# Side-chain changes in a minibinder for a stress-response A/B barrel protein

The target is a stress-response A/B barrel domain-containing protein from Dikarya.

Target sequence: MTVVHTVLLRFKEDAGADQVKMAIADLLDLKVKCVRADTKQPYMQVTSGGKDNSVEGLRVQQGFQYAFVMEFESTADRDYYAKSDPAHQAYVKTYMPIFEKVIVFDYSKMEF

Starting binder sequence: GPPPVPVTKAVMEELLENAKKGNLPVSFERRDGKAYLTDASGREYYTDEKNEDYVDFFLMLLFTLKAAEELLKKLKAQ

In silico complex, binder last:
């Protein structure tokens, strides 16, 4: 069952432009760095993302600047990413000082 | 809605136990000199933004549960 993991993110106003650029690039690179512990094979895809360019400016935006959409083949893979993956852990520790606002929304594709 | 809960080490333990049971937090925000974490039920928890280890715990709990657990163990040993 494919799990879609969506992250909306705003960086702090005083974060340097180069630091933000690196944070985005390193997040996208997790698709090659995040591997299953037993097989050492990648298990996560970054299937979409980008900078907000909405025109409505309603509550849905709420100050977020970027969206990142990741897909996992299973809930077990998503759980490993969110709980234990050392590459994801290293990413978070490096860049969490510049996160201003974050929201996470996960769903199984086409399950309503 | 209920007022935001000031975070203590005991509250951190509760949040960690809930996350281990699959009730992970859903959002994080810095505003007005504080950091806020929102759990799956919509309850907000807060700490002064200057409490860097507590802010780090919020972000680790949201993204990397194992790191949050390790940090809490370190904080309790102090």

None of these binders has been made or tested, and all structures and binding effects are predictions.

## Isoleucine at 63, aspartate at 64

The first candidate puts isoleucine in place of the binder's Phe63 and aspartate in place of Thr64. Phe63 meets the target's His88, Val92, Phe99 and Val102, while Thr64 touches Gln89 and Val92 and shares a backbone hydrogen bond with Ala82. The interface is likely far worse than that of the parent, the best design so far. No reliable bound arrangement emerges. A branched residue may fit poorly, or a charge beside Val92 may be costly.

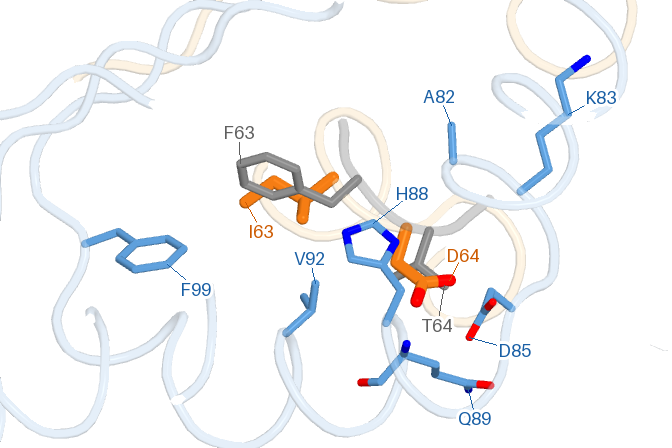
Isoleucine 63 and aspartate 64 near the target's His88, Gln89 and Val92, with old side chains gray, new ones orange and target residues blue. In every panel, a dashed line is a polar contact in that particular model; the text goes by what most predictions agree on, which may be fewer bonds.

## Tyrosine at 28, glutamine at 29

In the binder's first strand, tyrosine replaces Phe28 and glutamine replaces Glu29. Phe28 lies against the target's Glu100 and pairs its backbone with Val102, and Glu29 forms a salt bridge with Lys101. These changes should make binding far weaker. The model cannot place the candidate with confidence, so the added hydroxyl and the lost charge both remain suspects.

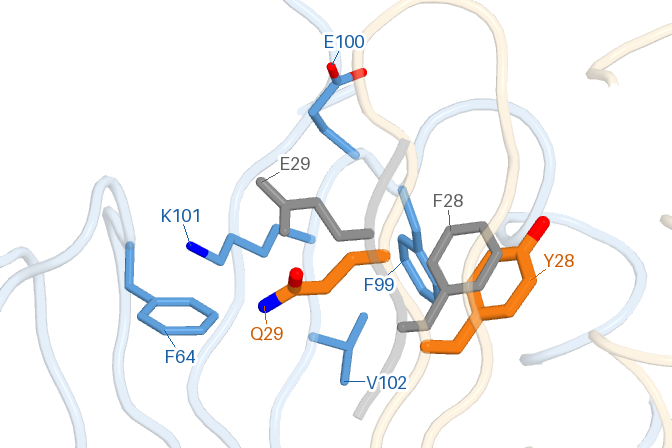
Tyrosine 28 and glutamine 29, laid onto the parent's pose, beside the target's Glu100, Lys101 and Val102.

## Phenylalanine at 59

Phenylalanine takes the place of Leu59, which reaches the target's Met96 and Phe99 from the binder's second helix. The model expects diminished binding. The ring keeps both partners, but the binder's Leu62 loses the target's Val104, suggesting that the extra bulk displaces a neighbor.

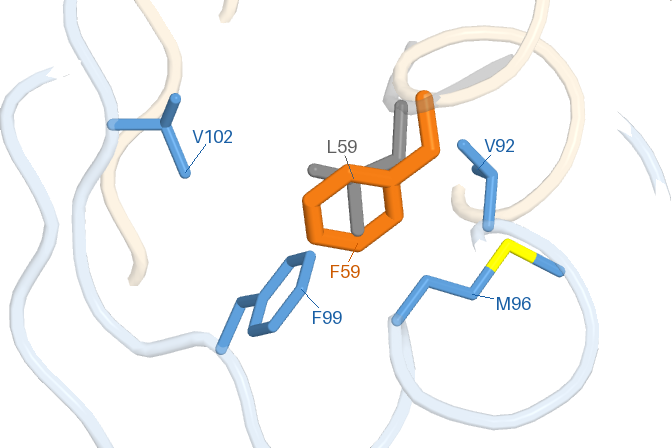
Phenylalanine 59 near the target's Met96 and Phe99.

## Valine at 28, leucine at 70

This candidate has valine in place of the binder's Phe28, which contacts the target's Glu100 and Val102, and leucine in place of Glu70, which only grazes Gln89 and Lys93. The pair is likely very detrimental to binding. No dependable complex is found. Losing the central ring seems a likelier cause than altering a peripheral residue.

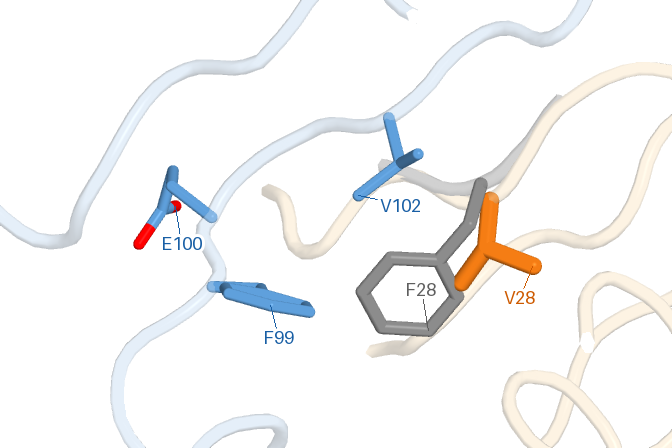
Valine 28 with the target's Phe99, Glu100 and Val102.

## Threonine at 26, leucine at 60

Threonine replaces the binder's Val26, whose backbone pairs with the target's Val104, and leucine replaces Met60, which rests against Lys93 and Met96. The predicted interaction is stronger, and this candidate becomes the parent. Both residues keep the same partners, so the contacts do not explain the gain or show which change supplies it.

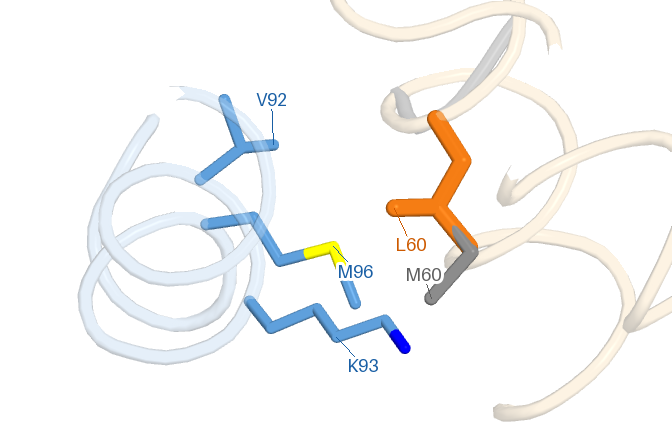
Leucine 60 beside the target's Val92, Lys93 and Met96.

## Asparagine at 28 and 67

Asparagine stands in for both Phe28, on the binder strand beside the target's Glu100 and Val102, and Ala67, which touches Gln89 from the binder's third helix. The interface is likely much poorer than the parent's. The binding mode is left uncertain. A small polar amide is probably a poor substitute for the ring, although position 67 may contribute.

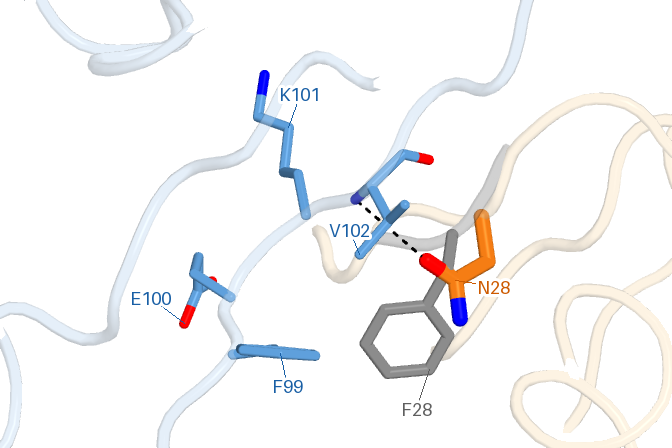
Asparagine 28 near the target's Phe99, Glu100 and Val102.

## Glutamine at 30, phenylalanine at 59

Glutamine in place of the binder's Arg30 accompanies phenylalanine in place of Leu59, the neighbor of the target's Met96 and Phe99. Arg30 pairs its backbone with Glu100 and hydrogen-bonds to the backbones of Met96 and Phe99, while lying against the like-charged Lys12. Binding should be far weaker. No convincing complex forms. Phe59 alone costs less, which suggests that arginine's reach and hydrogen bonds outweigh any repulsion from Lys12.

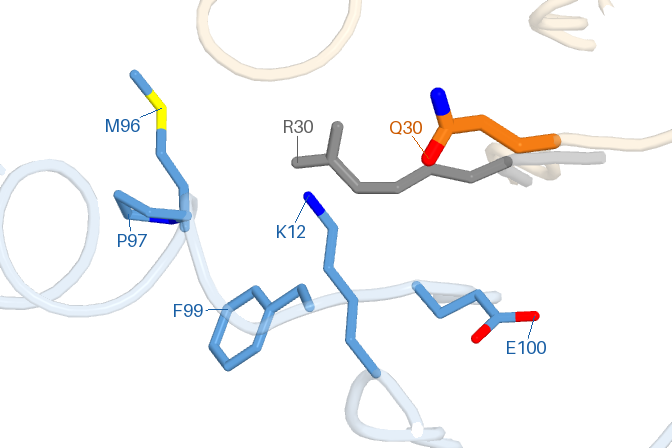
Glutamine 30 among the target's Lys12, Met96, Phe99 and Glu100.

## Phenylalanine at 56, valine at 64

Phenylalanine replaces the binder's Asp56, which touches the target's Met96, and valine replaces Thr64, which touches Gln89 and Val92. The model expects greatly diminished binding. Phe56 spreads across Val92, Lys93 and Met96, while the binder's Leu60 loses Lys93 and Met96. Val64 leaves Val92 and gains Ala82, Ser84 and His88, and the binder's Phe28 trades Glu100 for Val102. The new contacts appear to come at the expense of an established fit.

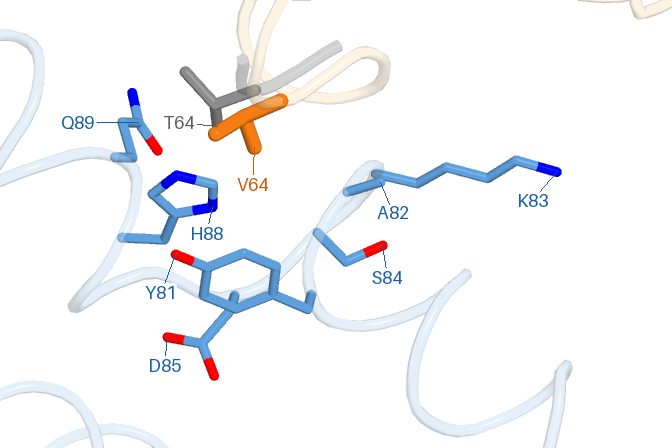
Valine 64 near the target's Ala82, Ser84, His88 and Gln89.

## Glycine at 27

Glycine takes the place of the binder's Ser27, which lies against the target's Ile103. The change is likely about neutral for binding, and the parent is retained. Gly27 only brushes Val102 and Ile103, so the serine side chain probably contributes little.

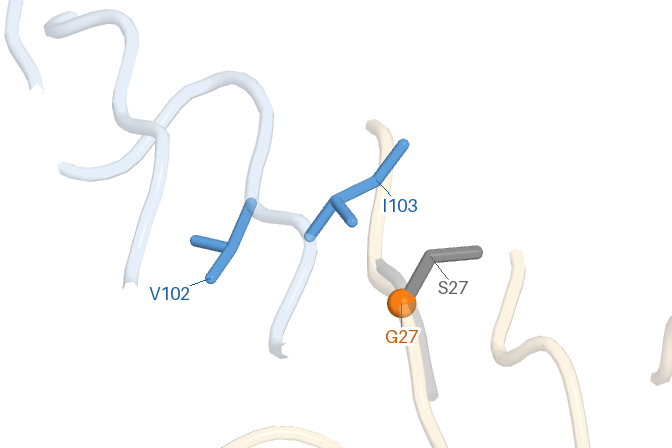
Glycine 27 opposite the target's Val102 and Ile103.

## Tyrosine at 26, tryptophan at 66

Tyrosine replaces the binder's Thr26 and tryptophan replaces Lys66, residues that make backbone hydrogen bonds with the target's Val104 and Lys83, respectively. The predicted interaction is neither clearly stronger nor weaker, and the parent stays. Both bonds survive, Tyr26 reaches Ile103, and Trp66 lies along Lys83 and Ser84, hydrogen-bonding to the latter. These added contacts may be too exposed to matter, or the two changes may offset each other.

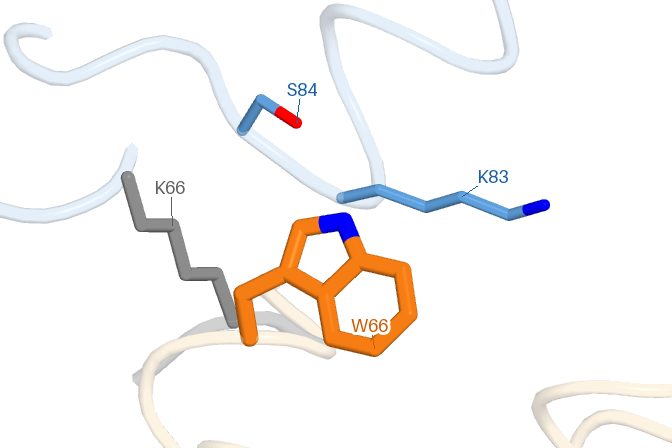
Tryptophan 66 beside the target's Lys83 and Ser84.

## Isoleucine at 26

This candidate has isoleucine in place of the binder's Thr26, the backbone partner of the target's Val104. Its interface is likely about equal to the parent's, and it is not carried forward. The hydrogen bond persists, as it does with valine and tyrosine, suggesting that this position works mainly through its backbone.

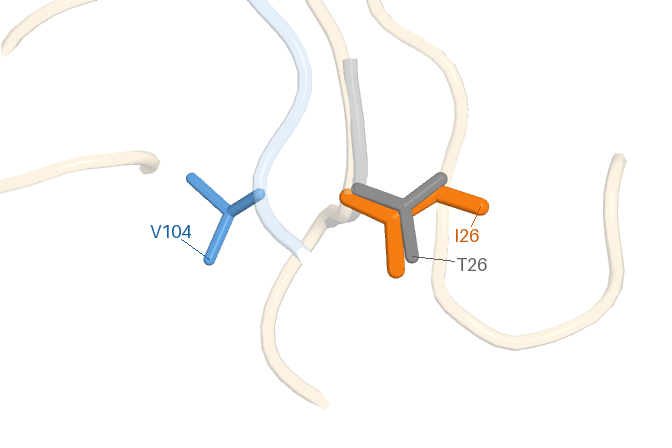
Isoleucine 26 opposite the target's Val104.

## Methionine at 63

Methionine replaces the binder's Phe63, which touches the target's Val92, Phe99 and Val102 and both contacts and hydrogen-bonds with His88. The change should make binding tighter, and the candidate becomes the parent. Met63 gives up His88 but keeps the three nonpolar partners. A flexible, unbranched chain may settle into this hydrophobic patch more easily than a rigid ring or the branched isoleucine tried earlier.

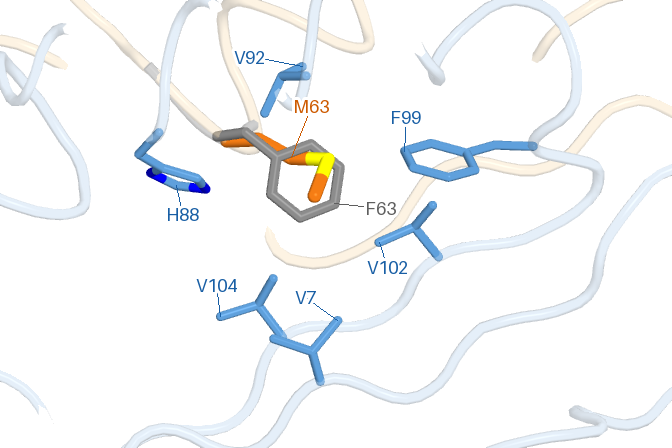
Methionine 63 among the target's His88, Val92, Phe99 and Val102.

## Tyrosine at 28, alanine at 59

Tyrosine replaces the binder's Phe28, which now lies against the target's Val102 as well as Glu100, and alanine replaces Leu59, which covers Met96 and Phe99. The model expects sharply diminished binding. It finds no trustworthy placement. Alanine probably leaves a nonpolar gap, and the hydroxyl at 28 may again be unwelcome.

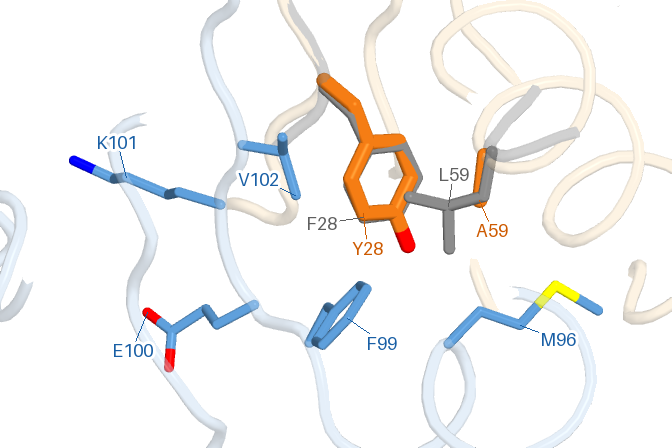
Tyrosine 28 and alanine 59 near the target's Met96, Phe99, Glu100 and Val102.

## Phenylalanine at 62, valine at 67

Here phenylalanine stands in place of the binder's Leu62, which touches the target's Val102 and Val104, and valine in place of Ala67, which touches Gln89. The combination is likely highly detrimental to binding. Phe62 adds Ile103 and Val67 adds Lys93, but the binder's Phe28 loses Glu100. Either enlargement could be crowding a close fit.

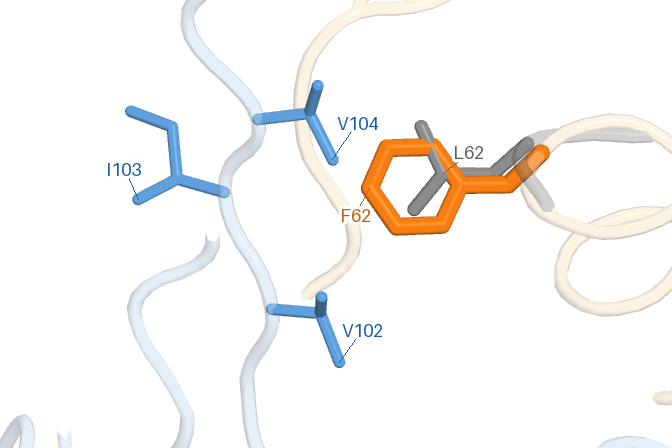
Phenylalanine 62 against the target's Val102, Ile103 and Val104.

## Glutamate at 24 and 66

Glutamate replaces both Leu24, a binder loop residue with no lasting target contact, and Lys66, whose backbone bonds to the target's Lys83. The modelled interaction is stronger, and both changes pass into the new parent. Glu24 still makes no persistent contact, while Glu66 keeps the backbone bond, lies along Lys83 and Ser84, and hydrogen-bonds to Ser84. Tryptophan makes the same contacts without an evident gain, so the negative charge beside Lys83 may be what helps, though Glu24 could also contribute.

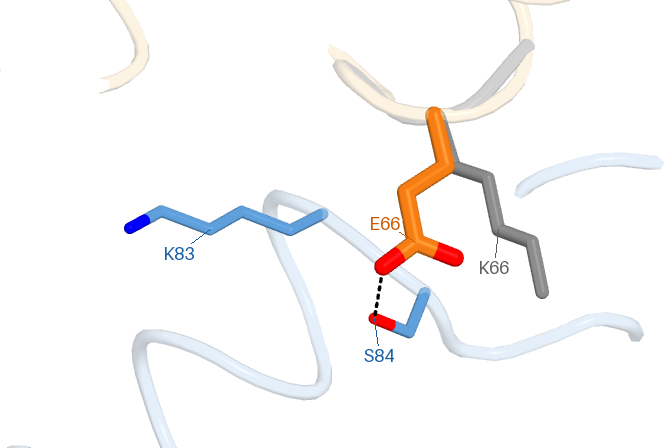
Glutamate 66 beside the target's Lys83 and Ser84.

## Tryptophan at 28, threonine at 67

Tryptophan replaces the binder's Phe28, which contacts the target's Glu100 and Val102, and threonine replaces Ala67, next to Gln89. The interface is likely worse than the parent's. Trp28 keeps its backbone bond to Val102, but its side chain now meets Phe99, Glu100 and Lys101. Thr67 trades Gln89 for Lys93. Elsewhere in the binder, Leu59 gains Val102 and Arg30 loses its hydrogen bond to Met96. The larger residues seem to shift the fit.

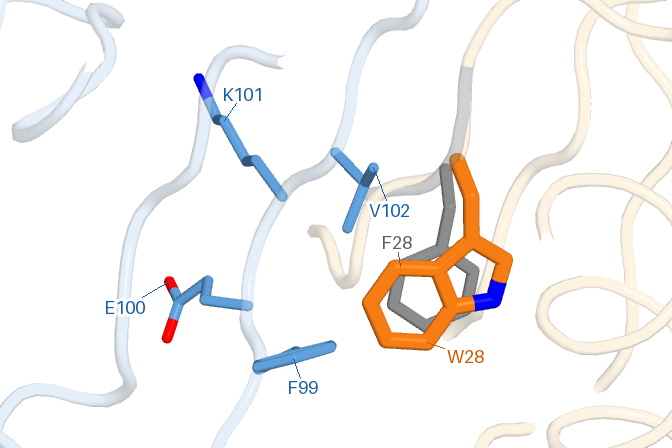
Tryptophan 28 with the target's Phe99, Glu100, Lys101 and Val102.

## Methionine at 29

Methionine takes the place of the binder's Glu29, the salt-bridge partner of the target's Lys101. The change should make little difference to binding, and the parent is kept. Met29 still lies against Lys101, so the charge pair appears dispensable. In hindsight, this points toward Tyr28 as the main liability in the second candidate.

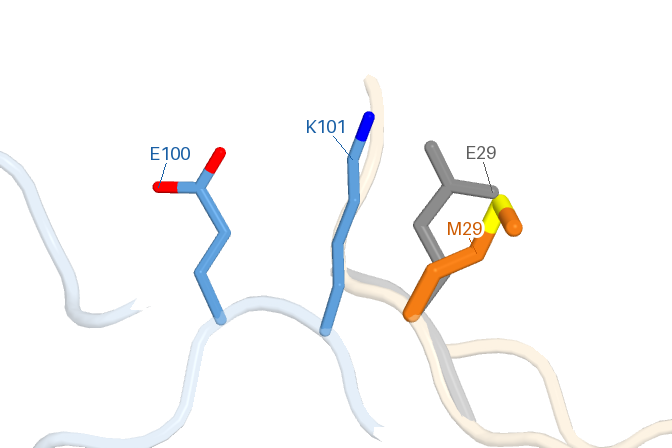
Methionine 29 near the target's Glu100 and Lys101.

## What the target favors

The best design carries Glu24, Thr26, Leu60, Met63 and Glu66. Its interface is modelled with confidence, and it is predicted to bind far better than the starting binder.

Final binder sequence: GPPPVPVTKAVMEELLENAKKGNEPTSFERRDGKAYLTDASGREYYTDEKNEDYVDFFLLLLMTLEAAEELLKKLKAQ

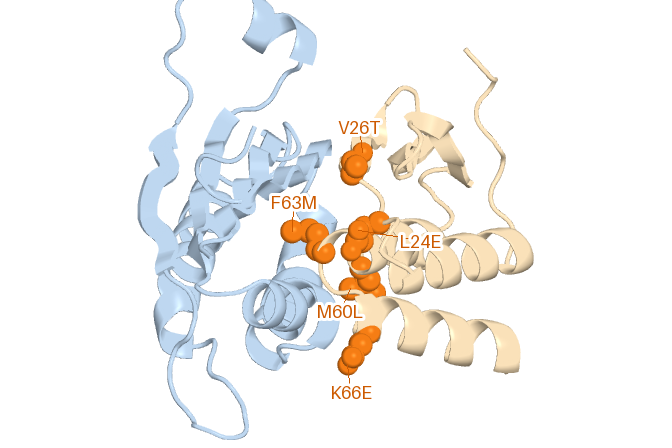
The final complex, with the target pale blue, the binder pale orange and side chains that differ from the start as orange spheres.

The predictions favor a binder strand, residues 26 to 30, whose backbone pairs with the target's Val104, Val102 and Glu100. Positions 26, 27 and 29 tolerate the substitutions tried singly. Phenylalanine is preferred at 28, although every alternative comes with a second change, and arginine at 30, where it reaches the backbones of Met96 and Phe99.

Against the target's nonpolar surface of Val92, Met96, Phe99, Val102 and Val104, the predictions favor medium-sized aliphatic side chains: leucine at binder positions 59, 60 and 62, and flexible methionine at 63. Beyond these, they favor keeping Thr64 and a small Ala67 near the target's Gln89, with glutamate at 66 beside Lys83 and Ser84.

The main things to avoid are replacing the binder's Phe28 or Arg30 and introducing aromatic bulk at 56, 59 or 62. In these models, a larger side chain often gains contacts of its own while its neighbors lose theirs.